# Substitutions in a minibinder against a bacterial SH3 domain

The starting design is a 76-residue minibinder that lays two helices against its target, a bacterial SH3 domain from Micromonospora narathiwatensis.

Starting design: NNNQSAAGGAGKMSKAEHKKMLQPKMRRGQQEIAKSKALLKKAGPDDTSEAVRKERMLLRSLQRKLKRGEKLLKAL

Target: MPNLDDGYDSVLGAGSTGLALRTGPHVSCGLILRIPEGRIVGLQCYQQGDVVNQVPTWSAVNFQGNPGWVSDAYLKRGGSYDYCGDEGW

Co-folded model of the target and the binder:
Amino acid sequence: MPNLDDGYDSVLGAGSTGLALRTGPHVSCGLILRIPEGRIVGLQCYQQGDVVNQVPTWSAVNFQGNPGWVSDAYLKRGGSYDYCGDEGW
Amino acid sequence: NNNQSAAGGAGKMSKAEHKKMLQPKMRRGQQEIAKSKALLKKAGPDDTSEAVRKERMLLRSLQRKLKRGEKLLKAL
């Protein structure tokens, strides 16, 4: 499991369908794969994107060597706390 | 694309917007600290299973993330 700069989180609430890993922080972005419920992802940073279940942020993550974006609505610990556009904070 | 509008390289989100996005995320993490500690207490200090070792690492990571996030919020 890769250790990105902002630790880890796990998938919660994605059900049997799984959590979409996308090419960007919008539901219109391409689908790379779906991450099964309960799996752990490595966090890099977060960014504003499409609102999902009233959550306006997405995290850049790595799953099994696949970088991509997931909605924070389905990350148990709220996803990354480190803003992607913030170099010093 | 203007050169210094990025003001520190990435400033398209205001400090107030940043705070509003970060606080709910950290609140979820704070709630998960208690659950993680309870799970580890139930497992005991001698548990060598991979799941418990990962949970100890996840707890330490979460505590560091929250400490860093609290500093960011005070700076905003």

Binder helix 1 runs past the target's Tyr46 and the stretch from Asp72 to Tyr83, while helix 2 meets the target's Tyr8, Ile40, Arg77 and Tyr81. However plausible they seem, all structures and binding effects here are computed, not measured.

Each variant is made from the incumbent, the best design so far, and compared with it. Substitutions carry forward only when a variant becomes the new incumbent.

## 1. R28H

Binder Arg28, in helix 1, hydrogen-bonds to the backbone of target Asp72 and Leu75 and rests on Gly78. What is the verdict on R28H?

Indifferent: predicted binding hardly changes. Histidine bonds to the backbone of target Lys76 and leans on Arg77, which may offset the lost contacts.

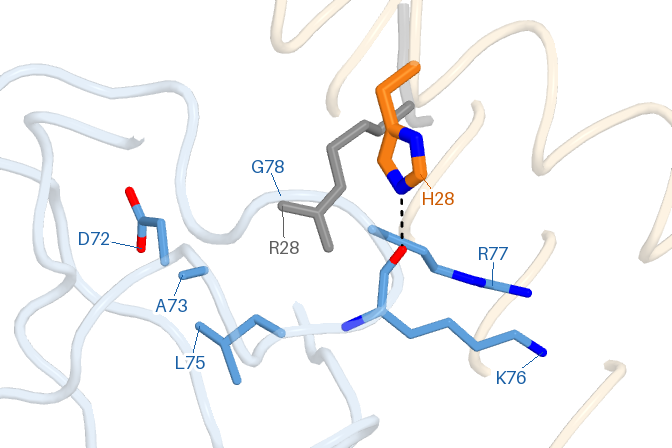
R28H near target Asp72, Leu75, Lys76 and Arg77, with the old side chain gray, the new one orange and target residues blue. The close-ups each come from a single predicted structure, whose polar contacts are dashed; the discussion ignores those that don't recur across predictions.

## 2. G29Y

Binder Gly29, in helix 1, only grazes target Arg77 and Tyr81. Does G29Y at least match the incumbent?

No, it is predicted to fall far short. The variant finds no reliable placement on the target, perhaps because the ring needs more room than there is.

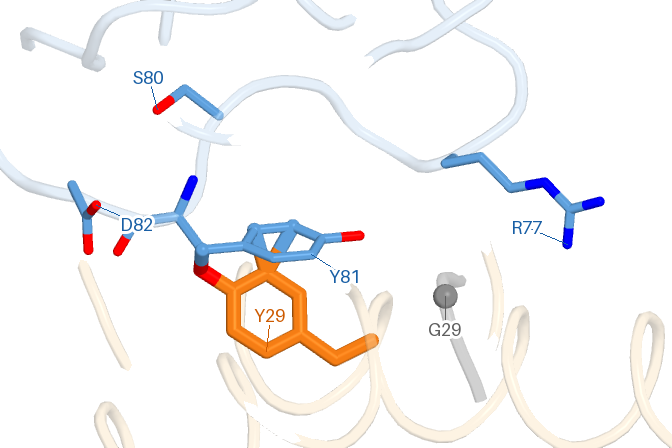
G29Y with target Arg77 and Tyr81.

## 3. M13L

Binder Met13, in the loop before helix 1, lies against target Tyr83. Should M13L go into affinity maturation?

Yes; it is predicted to boost binding and becomes the incumbent. Leucine keeps the same partner, so the contacts do not explain the gain, though a less flexible side chain may settle more readily.

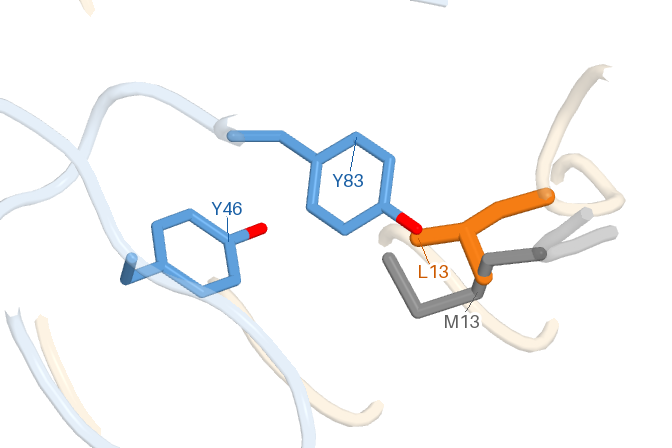
M13L with target Tyr46 and Tyr83.

## 4. L13E

Binder Leu13 now rests on target Tyr83. How does L13E fare?

Unfavorably: modelled binding weakens. Glutamate makes no lasting contact with the target. Since methionine and leucine both reach the ring, this position probably wants a nonpolar side chain.

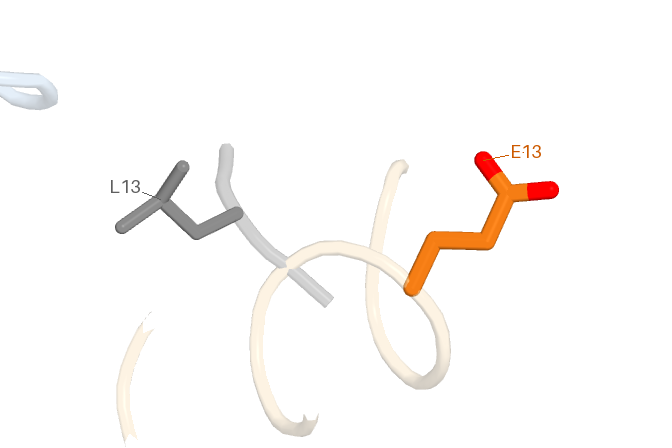
L13E, with the old binder laid onto the new pose.

## 5. L22T

Binder Leu22, in helix 1, presses on target Tyr81. Is L22T at least as good as the incumbent?

No, its predicted binding is weaker. Threonine still touches Tyr81 and adds a hydrogen bond to target Tyr46, but that apparently fails to repay the loss of leucine's larger hydrophobic surface.

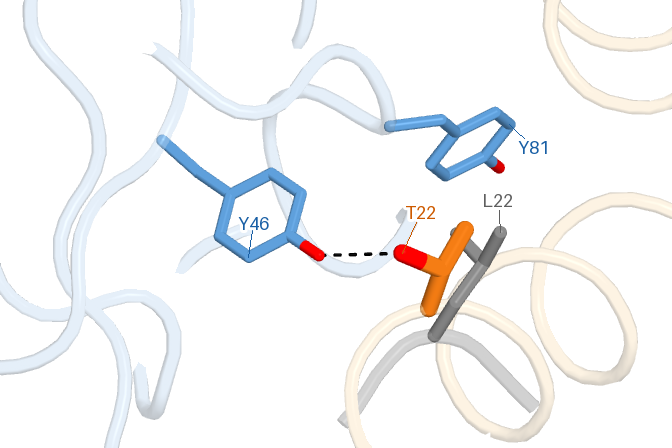
L22T with target Tyr46 and Tyr81.

## 6. K65M

Binder Lys65, in helix 2, lies along target Leu43 and Tyr81 and hydrogen-bonds to the Gly79 backbone. Is K65M worth taking forward?

No; it is predicted to undermine binding severely. Methionine keeps the packing and adds target Gly7, but cannot donate the hydrogen bond. Lysine's charged tip thus seems to matter beyond its greasy stem.

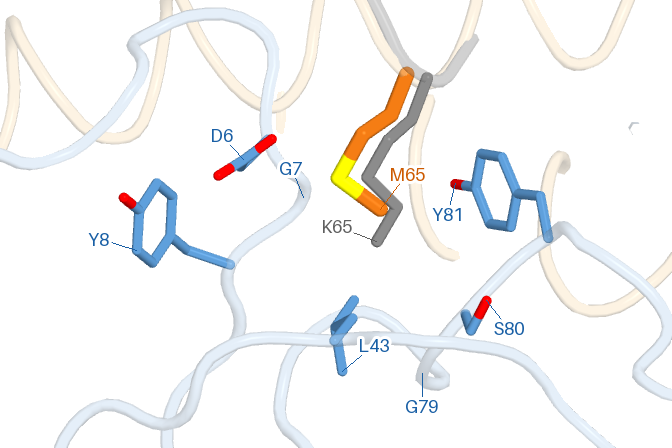
K65M with target Gly7, Leu43, Gly79 and Tyr81.

## 7. R28H with Leu13 present

Binder Arg28 still bonds to the backbone of target Asp72 and Leu75. What is the verdict on R28H in this background?

Unfavorable: computed binding is weaker. Histidine again moves to target Lys76 and Arg77, and again binder Glu32 loses its salt bridge to Lys76. This time binder Leu58 also leaves Arg77, but the contacts give no clear reason for the different outcome.

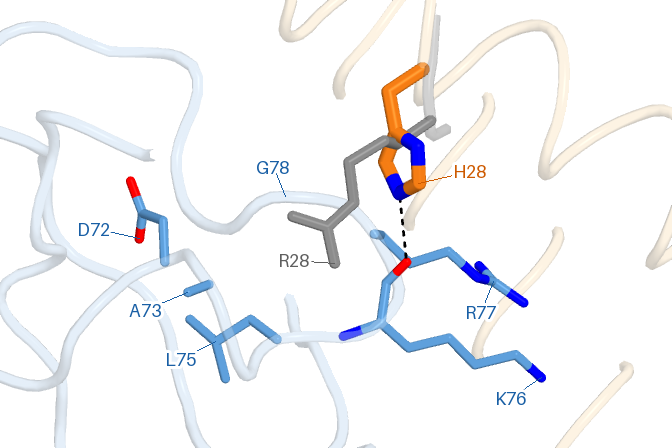
R28H with target Asp72, Leu75, Lys76 and Arg77.

## 8. K25Y

Binder Lys25, in helix 1, nestles against target Tyr46, Gly78 and Tyr81. It forms a salt bridge with Asp72 and hydrogen bonds to Thr57 and the Gly78 and Ser80 backbone. Can K25Y match the incumbent?

No, the prediction is far worse, with no dependable binding pose. A neutral ring probably cannot replace an ammonium group surrounded by oxygen atoms.

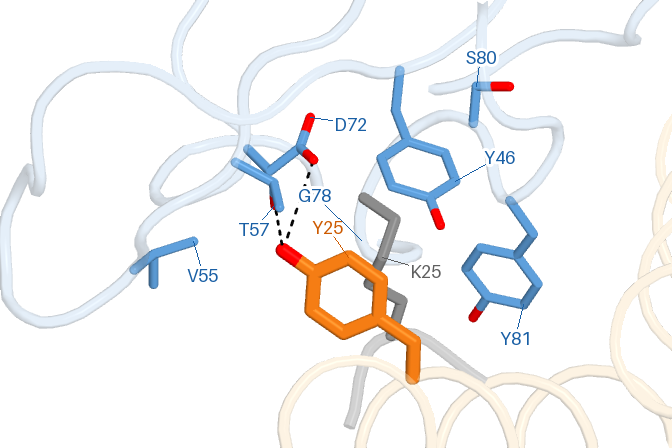
K25Y with target Tyr46, Asp72, Gly78, Ser80 and Tyr81.

## 9. K25G

K25G removes the binder side chain that reaches target Asp72, Gly78 and Ser80. Does it belong in the maturation round?

No; predicted binding drops sharply, and the pose is again uncertain. With both large and tiny replacements faring badly, the likely requirement is lysine's reach and charge. Glycine may also loosen the helix.

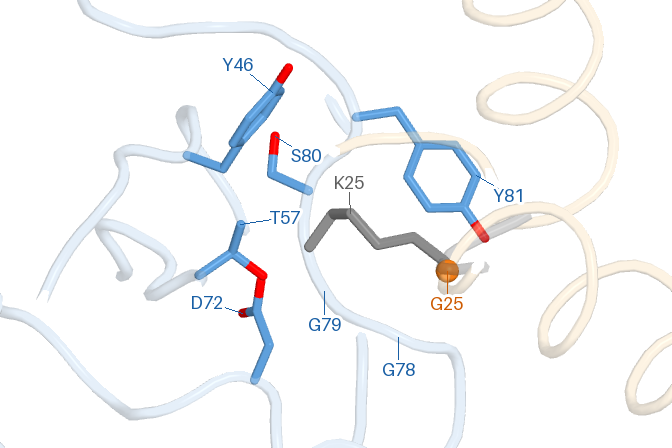
K25G with target Asp72, Gly78, Ser80 and Tyr81.

## 10. M57V and L62K

In helix 2, binder Met57 covers target Tyr8 and Ile40, and binder Leu62 touches Arg77. What do M57V and L62K do together?

They greatly weaken predicted binding, and no convincing pose emerges. Valine may be too short, or lysine may repel Arg77; the pair cannot separate these possibilities.

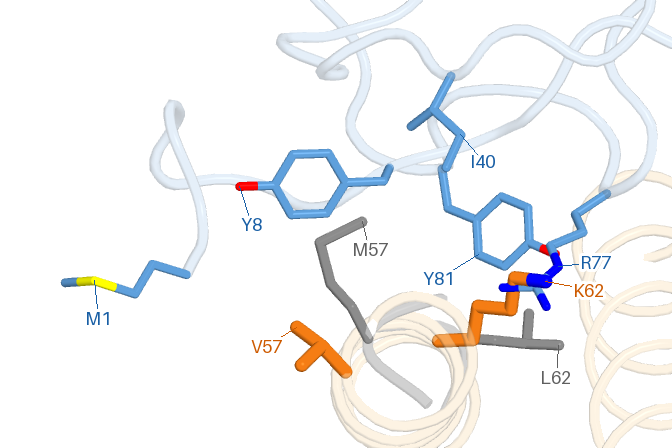
L62K and M57V with target Tyr8, Ile40 and Arg77, the variant laid onto the earlier design's pose.

## 11. H18Q

In the incumbent, binder His18 in helix 1 only brushes target Tyr46 and Tyr83. Does H18Q hold its own?

Yes, it is predicted to surpass the incumbent and replaces it. Glutamine settles on Tyr83, while binder Leu13 gains a backbone hydrogen bond to that residue and a contact with target Gln48. A flexible side chain may let this end of the binder sit closer.

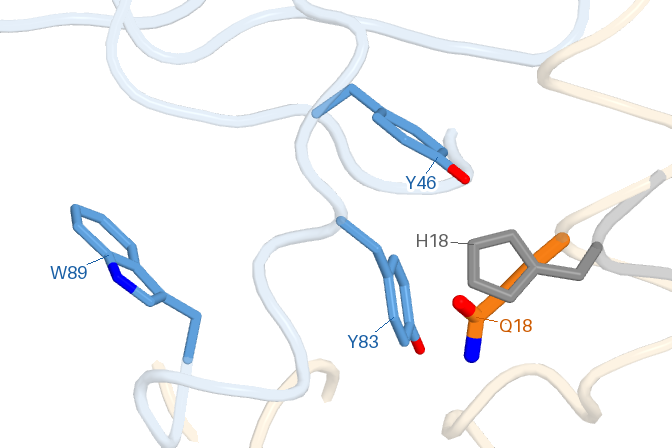
H18Q with target Tyr46 and Tyr83.

## 12. E32K

Binder Glu32, in helix 1, touches target Lys76 and Arg77, forming a salt bridge with the lysine. Should E32K advance?

No; modelled binding is much weaker. The new lysine still touches Lys76, but the pose shifts and binder Arg28 loses its hold on target Leu75 and Gly78. Repulsion from the basic patch is the likely cause.

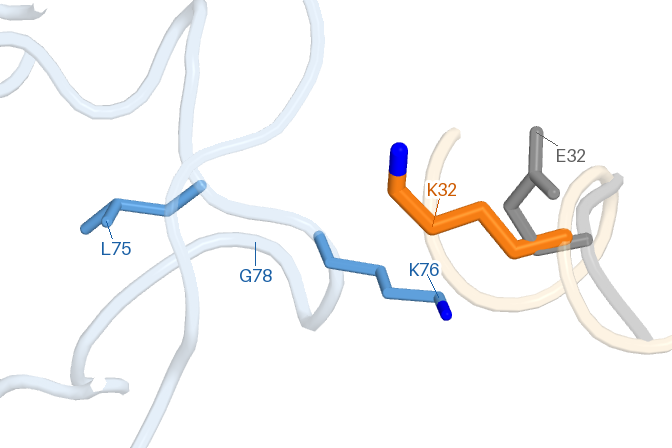
E32K with target Leu75, Lys76 and Gly78, the old binder laid onto the new pose.

## 13. M26Y

Binder Met26, in helix 1, leans on target Tyr81. What is the verdict on M26Y?

Indifferent: no real change is predicted. Tyrosine scarcely reaches Tyr81, and binder Glu32 loses its salt bridge, suggesting that neither contact is essential in itself.

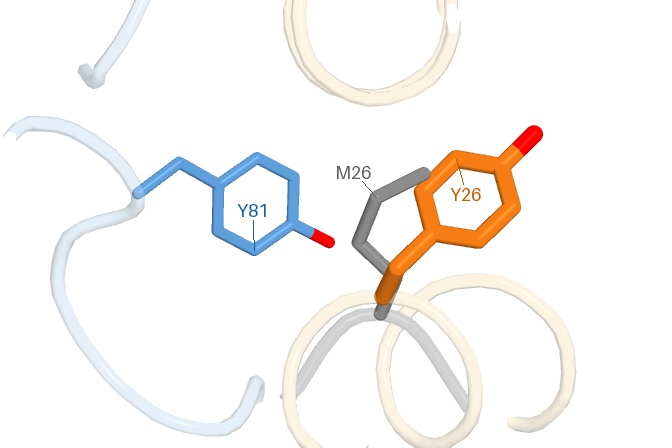
M26Y with target Tyr81.

## 14. A7T

Binder Ala7, in the N-terminal loop, just skims target Gly88. Does A7T keep up with the incumbent?

Yes, it matches it in the prediction, without displacing it. Threonine finds no stable partner, so this position probably contributes little.

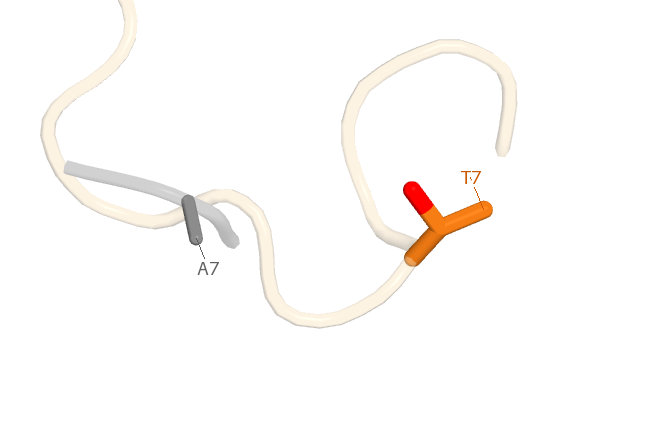
A7T, with the old binder laid onto the new pose.

## 15. K54E and L72I

In helix 2, binder Lys54 touches target Ile40, and binder Leu72 is at the fringe of Tyr81 and Asp82. Should K54E and L72I go forward?

Yes; predicted binding improves greatly, making this the incumbent. Both positions keep their partners, but binder Glu55 regains a salt bridge to target Arg77, and binder Leu58 returns to Tyr8 and Asp9. A more negative helix may suit Arg77, though neither substitution can be credited alone.

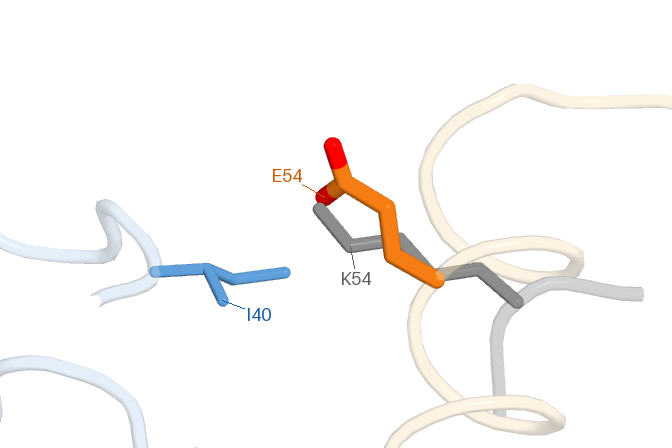
K54E with target Ile40.

## 16. K12R and K65F

Binder Lys12, in the loop, barely reaches target Tyr83, while binder Lys65 lies on Leu43 and Tyr81 and bonds to the Gly79 backbone. How do K12R and K65F fare?

Predicted binding is far weaker. Arginine gains contacts, including a salt bridge to target Asp86. Phenylalanine touches target Asp6, Gly7, Arg77 and Tyr81 but gives up Leu43 and the Gly79 bond. The earlier K65M result makes the lost lysine the likelier culprit.

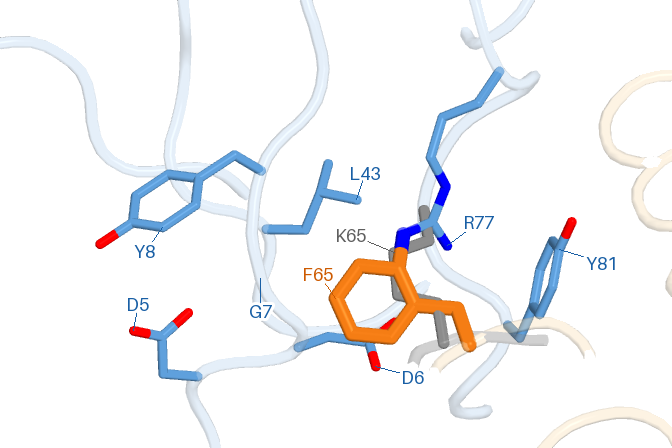
K65F with target Asp6, Gly7, Leu43, Arg77 and Tyr81.

## 17. Q18M and L58V

Binder Gln18 rests on target Tyr83, and binder Leu58, in helix 2, spans Tyr8, Asp9, Ile40 and Arg77. Does a variant with Q18M and L58V clear the incumbent's bar?

No, it falls short in the prediction. Methionine keeps Tyr83, but binder Leu13 loses its backbone bond there, and the shorter valine misses Tyr8 and Asp9. Either loss could be responsible.

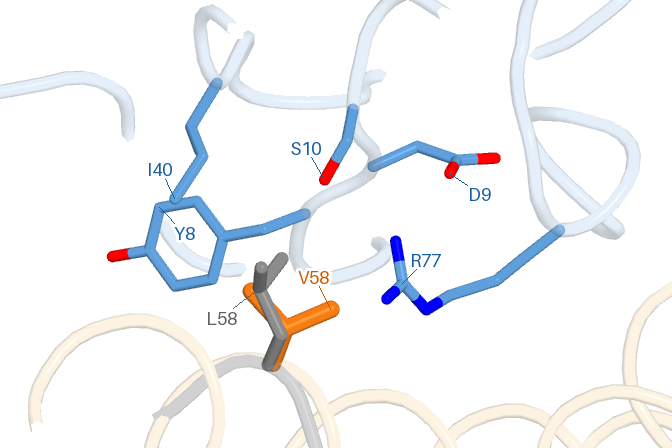
L58V with target Tyr8, Asp9, Ile40 and Arg77.

## 18. E54W and L58W

Binder Glu54 and Leu58 both touch target Ile40, the leucine also reaching Tyr8, Asp9 and Arg77. Are E54W and L58W worth keeping?

No; together they are expected to weaken binding. Trp54 loses steady contact, Trp58 trades target Tyr8 for Ser10, and binder Glu55 loses its bridge to Arg77. The added bulk or the missing negative charge may be to blame.

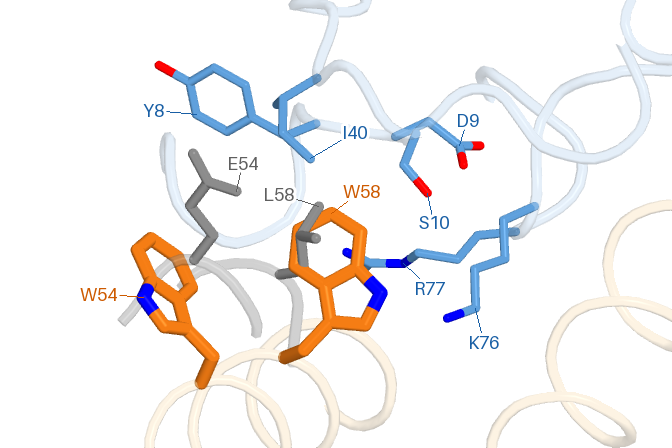
L58W and E54W with target Tyr8, Ser10, Ile40 and Arg77.

## 19. G29E and S61T

Binder Gly29 is barely in reach of target Arg77 and Tyr81, and binder Ser61, in helix 2, hydrogen-bonds to the Tyr8 backbone. What is the verdict on G29E with S61T?

Unfavorable: computed binding is much weaker. Glu29 forms a salt bridge with Arg77, but binder Glu55 loses its own, and Thr61 bonds to target Leu4 and Arg77 instead of Tyr8. Crowding at position 29 would also fit G29Y, although S61T may contribute.

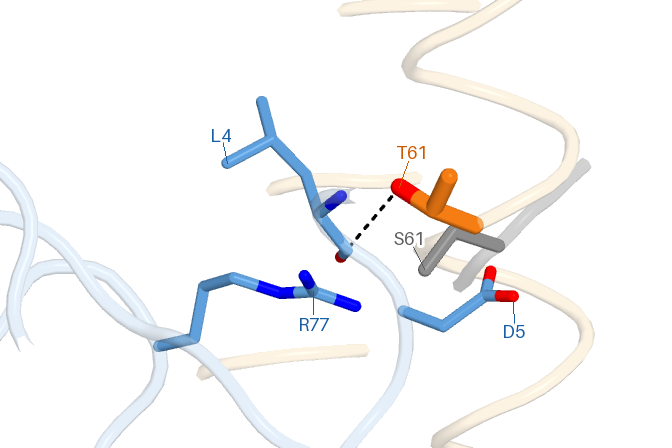
S61T with target Leu4, Asp5 and Arg77, the old binder laid onto the new pose.

## What this target wants from a binder

The best design carries M13L, H18Q, K54E and L72I. It is predicted to bind far better than the start, with a confidently modelled interface.

Final design: NNNQSAAGGAGKLSKAEQKKMLQPKMRRGQQEIAKSKALLKKAGPDDTSEAVREERMLLRSLQRKLKRGEKILKAL

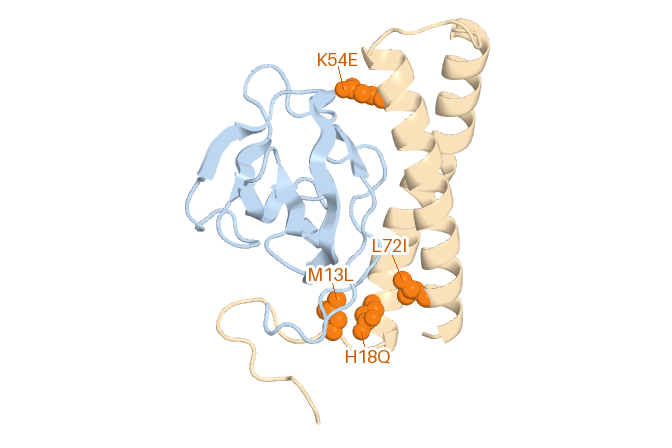
The final complex, with the target pale blue, the binder pale orange and side chains that differ from the start as orange spheres.

The predictions most clearly favor lysines at binder positions 25 and 65, where the stems lie against target Tyr81 and the tips can bond to the Gly78 to Ser80 backbone. Lys25 also pairs with target Asp72. Binder Arg28 is a safer choice than histidine, and glutamate at 32 suits the target's basic Lys76 and Arg77.

Around this polar center, they favor binder Leu22 on target Tyr81, and Leu13 and Gln18 on Tyr83. In helix 2, Met57 and Leu58 cover target Tyr8 and Ile40, Leu62 and Glu55 meet Arg77, and Glu54 with Ile72 is favored as a pair. Evidence for these helix 2 residues comes only from paired substitutions or modelled contacts. Binder positions 7 and 26 appear tolerant.

The predictions argue against replacing either central lysine, enlarging Gly29, putting a positive charge at 32, or making positions 13 and 22 polar. They also show that a new hydrogen bond or salt bridge may not repay the contacts it displaces.